User: The target is a bacterial phage tail protein.

Target sequence: MKPLLVRELPTFLKRFGNFVDGELRHAEVVSPTVIKITIAGQDSARGFDWLTIELELSGVSDARLTDNSKLLHVDMSDGINIVFEENSFAFGIGNNHNISGIKNATTFIISSSIKYKEGSF

Starting minibinder: MRLEARRDGRRLIIIVQLNPGDDGEEVVAYINELLEEHADELRIYIDPDGLIVFEFPLRERRRRR

Here is the predicted structure of the unmutated complex.
């Protein structure tokens, strides 16, 4: 896995179109402070081919996760956002633009770091 | 590791204190099982004492409507 740096957030999100109309595939607690999320989306750098991105969010301090059997019902029409605010990464479903808005999302994670890996669709 | 589980109404609350060297594997397996089989969502946060808290609103046993 490769670290997702704060300065790379705009480019990362743009590459995947904020995962608009994507699919939240999996959410897993890996340790008491680490969560993995798998998202399917289209890669604009590869002709909009479908792939998966696995995010590993470490140093988790706050989260709301949806049961895996319900993930198909998560509304991805506005994709995701990731912001860095209050010395933390905030990941959330939807187009919320700050940490307090992200905490209203049906799925969100506040962490100290994020790593990612590309995978097959 | 120290683990406390308690019920507060229709919520299951699991409080975890990690010691150095703890891997947490058993508690993680339990947390993931609860999320898949018994609850529709999971809240995670750090309490004022620095302990990790997992809260599960328990799934209703009867159908609604």
């Amino acid at each position: 896995m490769k670290p997702l740096l704060v300065r790379e957030l705009p480019t990362f999100l743009k590459r995947f179109g904020n995962f608009v109309d994507g699919e939240l595939r999996h959410a897993e607690v890996v340790s008491p402070t680490v969560i993995k999320i798998t998202i399917a989306g289209q890669d604009s750098a590869r002709g909009f081919d479908w792939l998966t991105i696995e995010l590993e969010l470490s140093g988790v301090s706050d989260a709301r996760l949806t049961d895996n059997s319900k993930l198909l019902h998560v509304d991805m029409s506005d994709g995701i956002n990731i912001v860095f605010e209050e010395n933390s990464f905030a990941f959330g479903i939807g187009n919320n633009h700050n940490i307090s808005g992200i905490k209203n999302a049906t799925t969100f994670i506040i962490s100290s770091s994020i790593k990612y890996k590309e995978g097959s669709f | 590791m120290r683990l406390e589980a308690r019920r507060d109404g229709r919520r299951l609350i699991i409080i975890v204190q990690l010691n150095p060297g703890d891997d947490g594997e058993e508690v993680v397996a339990y947390i993931n099982e609860l999320l898949e089989e018994h609850a529709d969502e999971l809240r995670i946060y750090i309490d004022p004492d620095g302990l990790i808290v997992f809260e599960f609103p328990l799934r209703e046993r009867r159908r609604r409507r």

Advisor: Every structure and binding outcome discussed here is a computational prediction, not a measurement.

User: The first design changes V to T at position 28, in the binder's helix, where valine rests against target V29, V30, S31 and P32. Would it be preferred over the starting binder?

Advisor: Yes, it is predicted to bind better, and it becomes the template for further mutations. T28 keeps target V29, V30 and S31 but lets go of P32. Threonine has nearly valine's shape, and its hydroxyl may suit this partly polar spot.

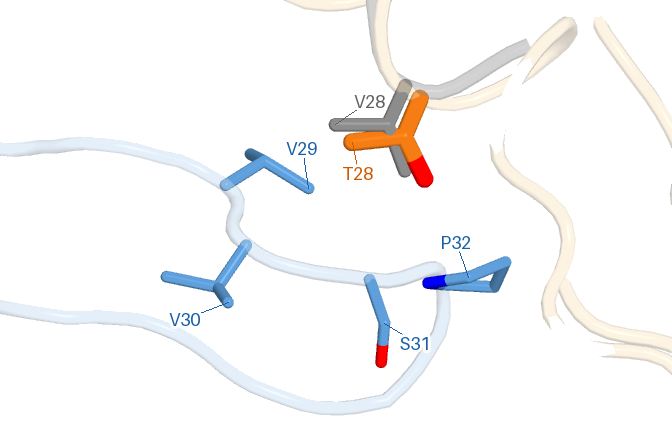
V to T at position 28, with the old side chain gray, the new one orange, and target V29, V30, S31 and P32 blue. Here and below, any dashes link polar atoms that lie close in one sampled model; the description keeps to bonds found in a majority of the models.

User: Binder I46, on strand 3, lies against target S61 and pairs with its backbone. How does I to Y at position 46 rank against the template?

Advisor: The template is predicted to bind far more strongly, and stays. Y46 only grazes target T33, V60 and S61, the backbone hydrogen bond disappears, and binder R43 stops packing against target A63. The ring is probably too bulky for close strand pairing.

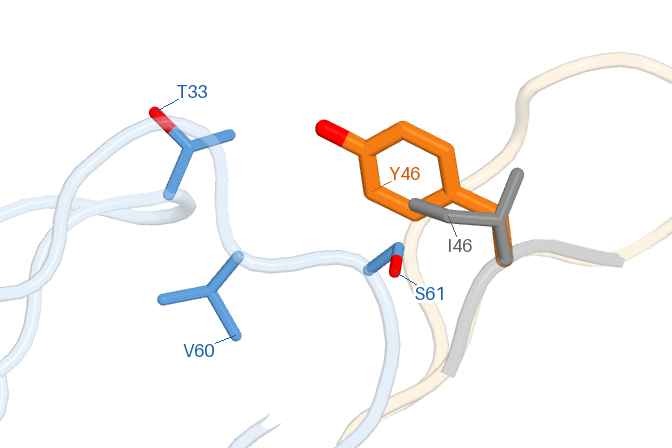
I to Y at position 46, with target T33, V60 and S61.

User: What's the likely effect of R to Q at position 59? This loop arginine forms a salt bridge with target D67.

Advisor: Likely no real change in predicted binding, so the template keeps R59. Q59 merely brushes target K70. Binder L35 trades target D67 for L65, and binder L35 and E36 hydrogen-bond to target N68, perhaps offsetting the lost bridge.

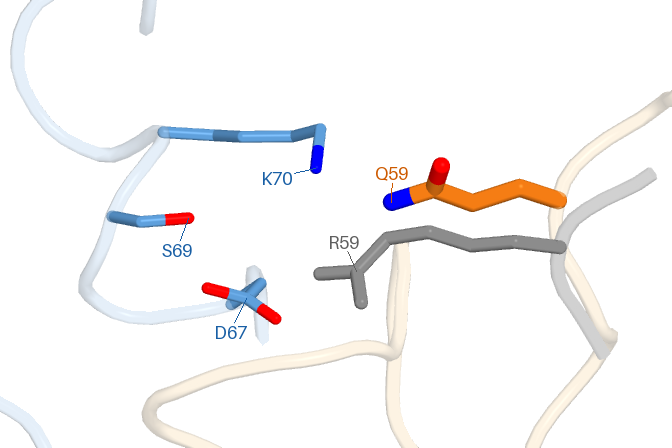
R to Q at position 59, with target D67, S69 and K70.

User: Would T to S at position 28 with E to N at position 36 be preferred? T28 touches target V29, V30 and S31, while E36, also helical, hardly reaches target D67.

Advisor: No, neither design is predicted to bind better, and the template stands. S28 touches target V29 and S31 and hydrogen-bonds to V30's backbone, while N36 bonds to target N68. These bonds may only repay the cost of displacing water.

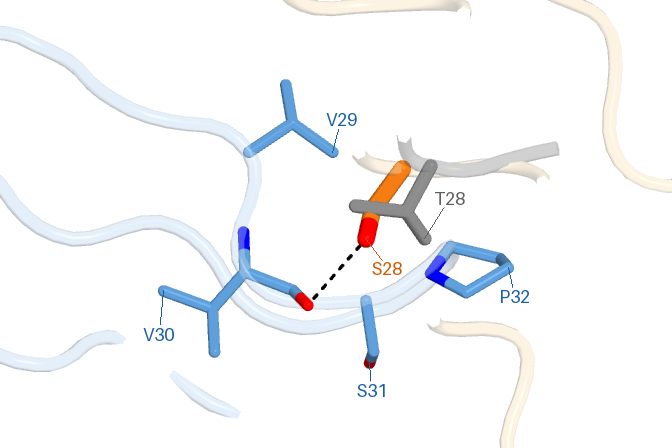
T to S at position 28, with target V29 through P32.

User: Rank A to V at position 5 plus L to Y at position 35 against the template. A5, on strand 1, has no lasting target contact, and helical L35 leans on target D67.

Advisor: The variant appears stronger in the predictions, and both mutations enter the template. Y35 spreads across target A27, L65, T66, D67 and N68 and hydrogen-bonds to T66's backbone. V5 still has no lasting contact, so the broad ring is the likelier cause, though the pair doesn't isolate it.

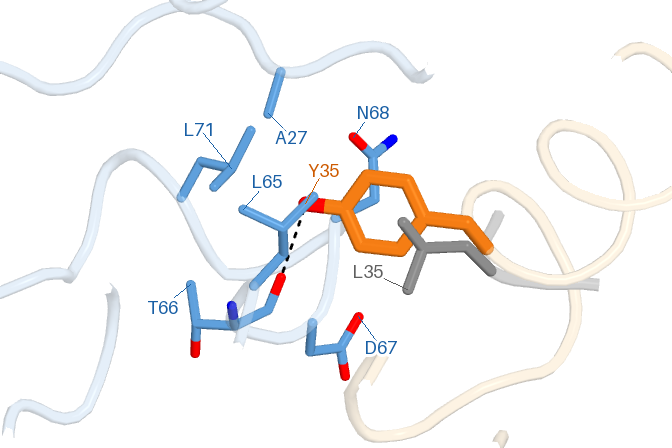
L to Y at position 35, with target A27, L65 through N68, and L71.

User: Binder R43, on strand 3, forms a salt bridge with target D62, hydrogen-bonds to A63's backbone, and lies against A63 and the similarly charged R64. What's the likely effect of R to W at position 43?

Advisor: A loss in binding is predicted, so R43 stays. W43 keeps only the packing against target R64, while binder I52 picks up target T33. Losing arginine's polar interactions seems to outweigh any relief from charge repulsion.

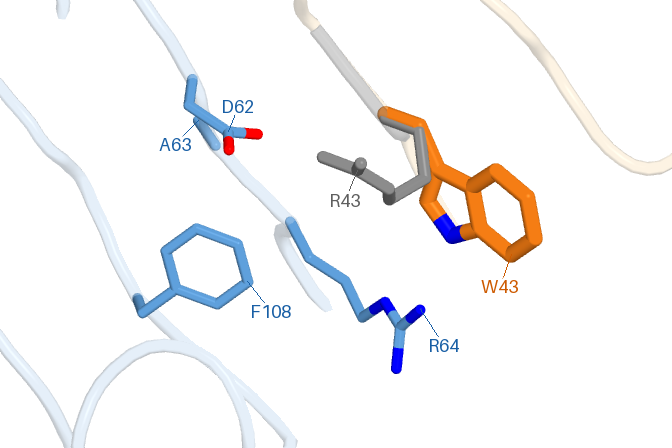
R to W at position 43, with target D62, A63, R64 and F108.

User: Would D to H at position 23 be preferred? This loop aspartate just skims target S31 and P32.

Advisor: No, predicted binding is about equal, and the template is unchanged. H23 skims the same residues, probably too far out for its chemistry to matter much.

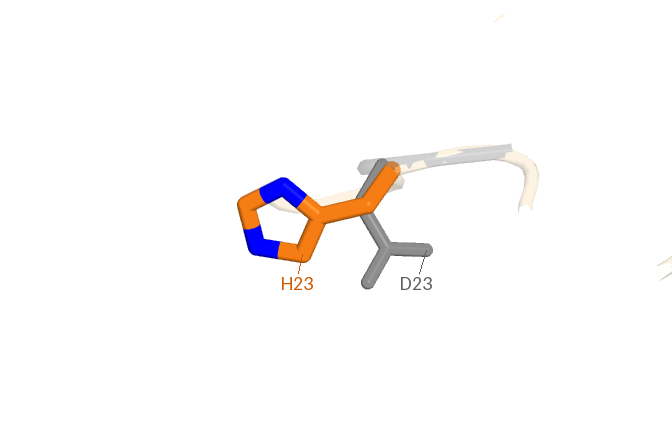
D to H at position 23, with no target residue near enough to draw.

User: Rank Y to W at position 35 against the template. The tyrosine covers target A27 and L65 through N68, bonding to T66's backbone.

Advisor: They look equivalent in the predictions, so Y35 remains. W35 keeps target A27 and L65 through D67, without N68 or the hydrogen bond. Binder D40 gains target K70, and binder I31 loses target V29. Aromatic coverage may matter more here than the hydroxyl.

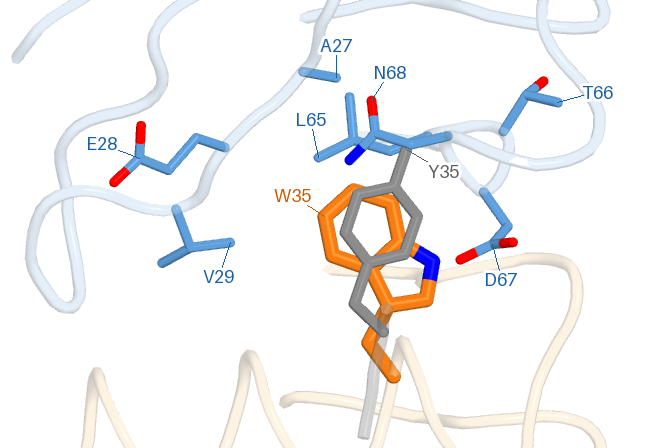
Y to W at position 35, with target A27 through V29 and L65 through N68.

User: What's the likely effect of Y to N at position 45, a strand 3 residue in only faint contact with target S61 and D62?

Advisor: No real change is predicted, and the template keeps Y45. N45 is just as marginal, while binder I52 gains target T33. The ring apparently adds little to the interface.

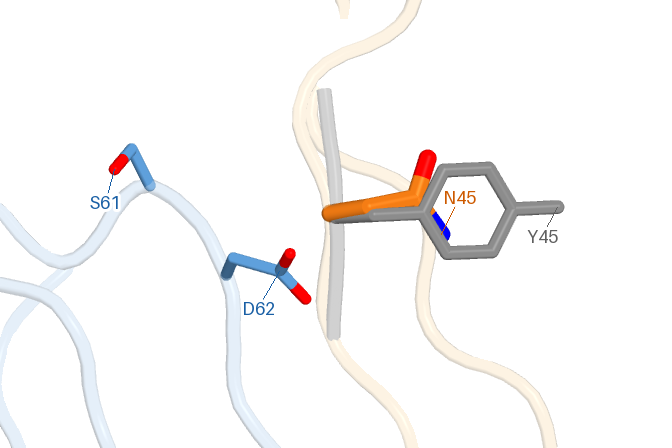
Y to N at position 45, with target S61 and D62.

User: Binder E41, on strand 3, lies along target R64. Would E to D at position 41 be preferred?

Advisor: No, the template is predicted to bind better and is kept. D41 loses target R64 and only brushes L65, T66 and D67. The charge is unchanged, so the shorter side chain probably lacks the necessary reach.

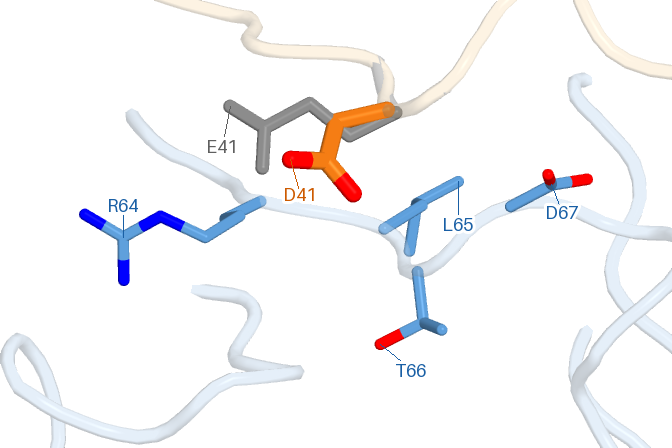
E to D at position 41, with target R64 through D67.

User: Rank R to I at position 43 plus Y to E at position 45. R43 engages target D62, A63 and R64, while Y45 grazes target S61 and D62.

Advisor: The template binds far more strongly in the predictions, so neither mutation is kept. I43 scarcely reaches target A63, E45 remains marginal, and binder I52 gains target T33. Losing arginine plausibly hurts again, and glutamate near target D62 may add repulsion, but their shares can't be separated.

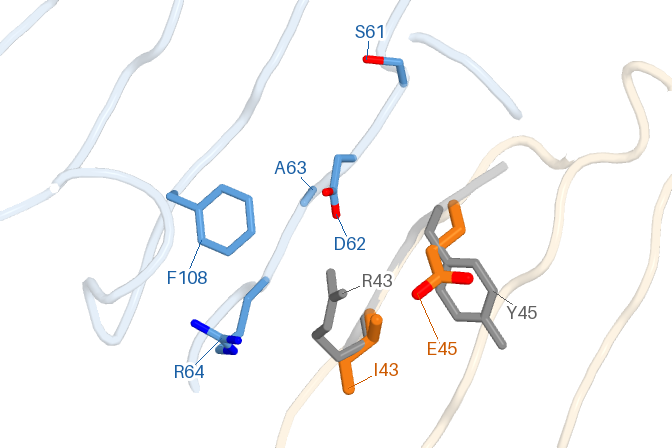
R to I at position 43 and Y to E at position 45, with target S61 through R64 and F108.

User: What's the likely effect of T to N at position 28 with A to K at position 39? T28 sits against target V29, V30 and S31, and loop residue A39 hardly meets target D67.

Advisor: A large loss is predicted, and the template stands. N28 touches target V30 and S31 and bonds to V30's backbone, but loses V29. K39 rests on target D67, binder E36 bonds to target N68, and binder I52 gains target T33. Asparagine may fit poorly, but these contacts don't explain so large a drop.

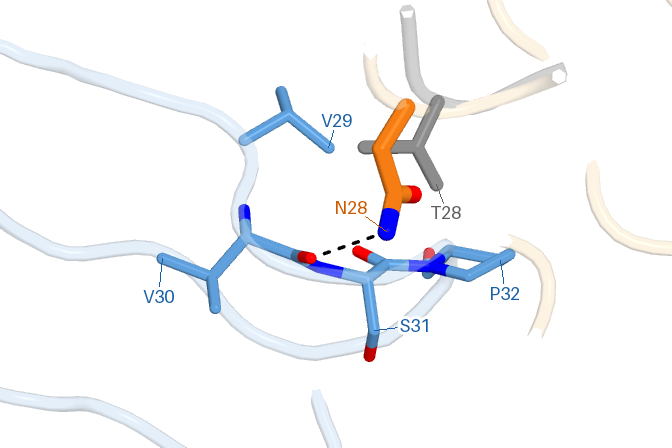
T to N at position 28, with target V29 through P32.

User: Would R to K at position 59 be preferred? The arginine's partner is still target D67.

Advisor: Yes, it is predicted to bind better, and K59 joins the template. Lysine preserves the salt bridge and adds a hydrogen bond to target S69. Since glutamine makes little difference here, the gain probably reflects how lysine's compact tip fits this loop more than charge alone.

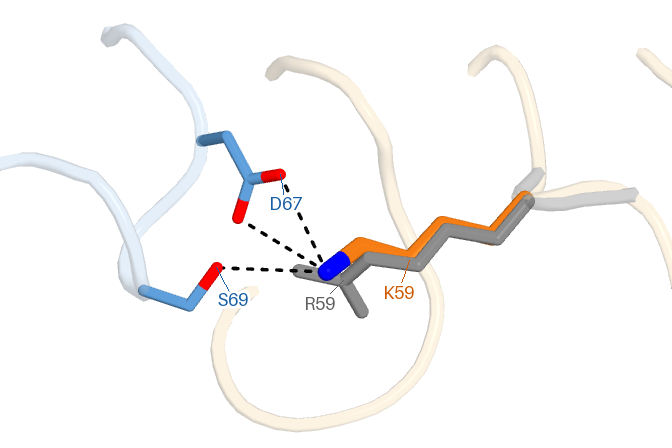
R to K at position 59, with target D67 and S69.

User: Binder N32, in the helix, touches target V29 and hydrogen-bonds to its backbone. How does N to L at position 32 rank?

Advisor: The template is predicted to be far stronger, so N32 stays. L32 still touches target V29 but cannot make that bond, and binder L18, T28 and I31 lose target P32, V30 and V29, respectively. New contacts from binder Y35, D40 and E41 to target D67, K70 and R64 don't compensate. Asparagine's bond likely holds this part of the helix in place.

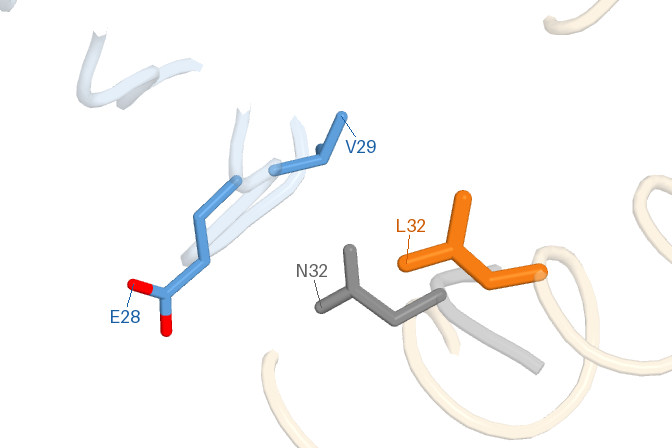
N to L at position 32, with target E28 and V29.

User: What's the likely effect of H to M at position 38 with D to E at position 40? Helical H38 has no lasting target contact. Loop residue D40 pairs backbones with target D67, bringing their negative charges close.

Advisor: Likely no real change in predicted binding, and neither is adopted. M38 stays off the interface. E40 keeps the backbone bond without the close like charge, and binder E41 gains a salt bridge to target R64. Why that brings no benefit is unclear from the contacts.

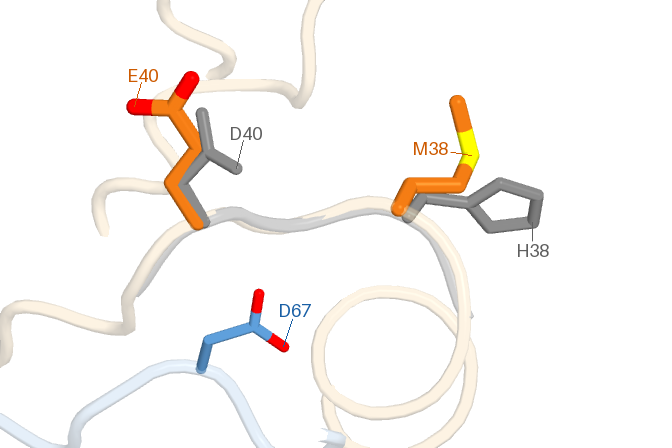
D to E at position 40 and H to M at position 38, with target D67.

User: Would F to E at position 54 be preferred? This strand 4 phenylalanine sits against target P32.

Advisor: No, the template is predicted to bind far better and is retained. The variant can't be placed reliably on the target, so its contacts are unknown. A charge in place of a nonpolar ring may spoil the proline's seat or the binder's own core.

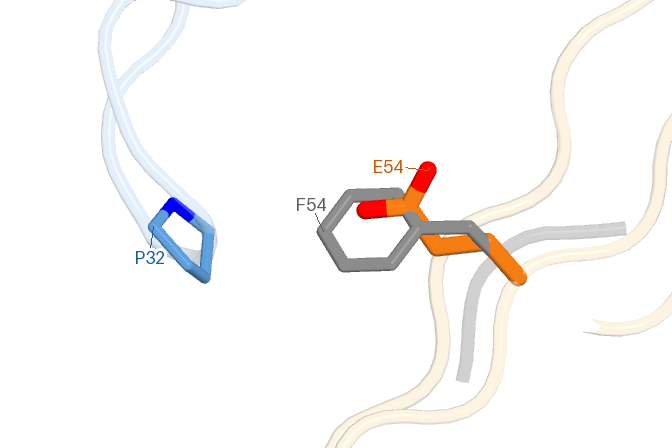
F to E at position 54, with target P32.

User: Rank N to Y at position 32 plus L to F at position 42. N32 touches target V29 and bonds to its backbone. L42, on strand 3, packs and pairs backbones with target L65.

Advisor: The template is far stronger by prediction, and stays. No trustworthy bound arrangement emerges for this design. The rings may crowd the interface, and losing N32 could be enough, judging by leucine there, so F42's own effect is unknown.

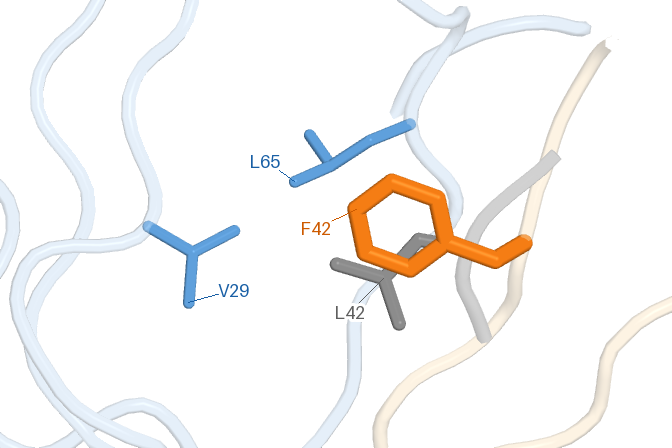
L to F at position 42, with target V29 and L65.

User: What's the likely effect of Y to R at position 35? In this template, tyrosine contacts target A27, L65 and N68 and bonds to T66's backbone.

Advisor: Weaker binding is expected, so Y35 remains. R35 touches target A27 and L65 and bonds to the backbones of A27 and T66. Binder D40 swaps its repulsion with target D67 for a salt bridge to K70, but binder N32 and I52 lose packing against target V29 and P32. Added polar interactions apparently can't replace an aromatic face.

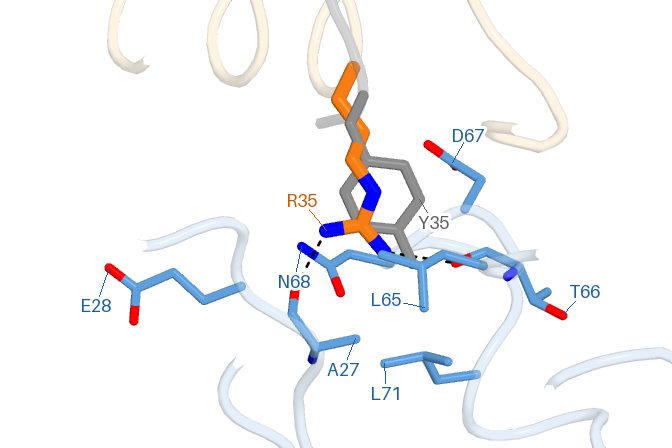
Y to R at position 35, with target A27, E28, L65 through N68, and L71.

User: Would E to K at position 41 be preferred? The glutamate rests against target R64.

Advisor: No, the template is predicted to bind far better and keeps E41. The variant has no dependable placement, so there are no contacts to read. Repulsion between lysine and target R64 is a plausible cause.

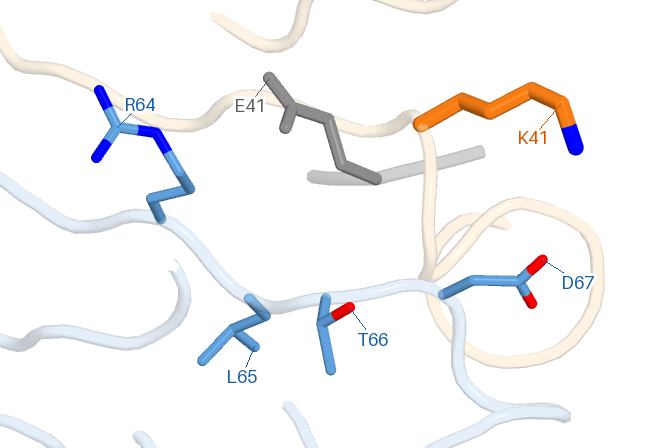
E to K at position 41, laid onto the earlier design's pose, with target R64 through D67.

User: Which design is best overall?

Advisor: The current template, predicted to bind far better than the start and with a confidently modelled interface. It carries A to V at position 5, V to T at position 28, L to Y at position 35 and R to K at position 59.

Final sequence: MRLEVRRDGRRLIIIVQLNPGDDGEEVTAYINELYEEHADELRIYIDPDGLIVFEFPLKERRRRR

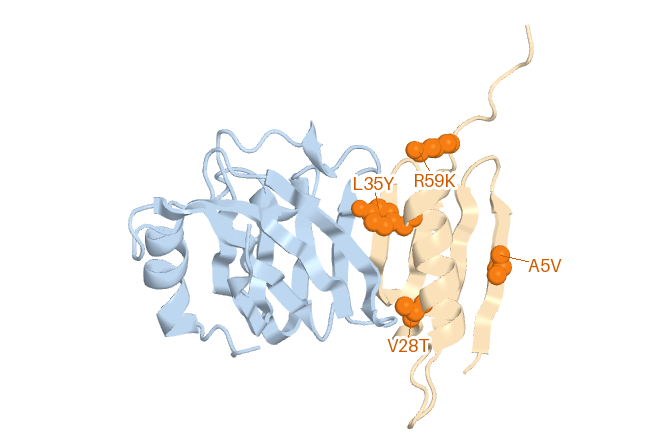
The whole final complex, with the target pale blue, the binder pale orange, and side chains that differ from the start as orange spheres.

User: What does this target want from a binder?

Advisor: The predictions favor backbone pairing from binder D40, L42, I44 and I46 to target D67, L65, A63 and S61, respectively. Along that stretch, they prefer glutamate at 41 to reach target R64, arginine at 43 for target D62, and isoleucine over tyrosine at 46.

In the binder's helix, they favor a small hydroxyl-bearing residue at 28, asparagine at 32 for the backbone of target V29, and tyrosine or tryptophan at 35 across target A27 and L65. Nonpolar binder L18, I52 and F54 cradle target P32, and lysine at 59 meets target D67 and S69.

They disfavor shortening or reversing the charge at 41, hydrophobic replacements at 32 or 43, arginine at 35 and glutamate at 54. Extra hydrogen bonds or salt bridges alone don't reliably improve predicted binding, especially when packing around target V29 and P32 is lost.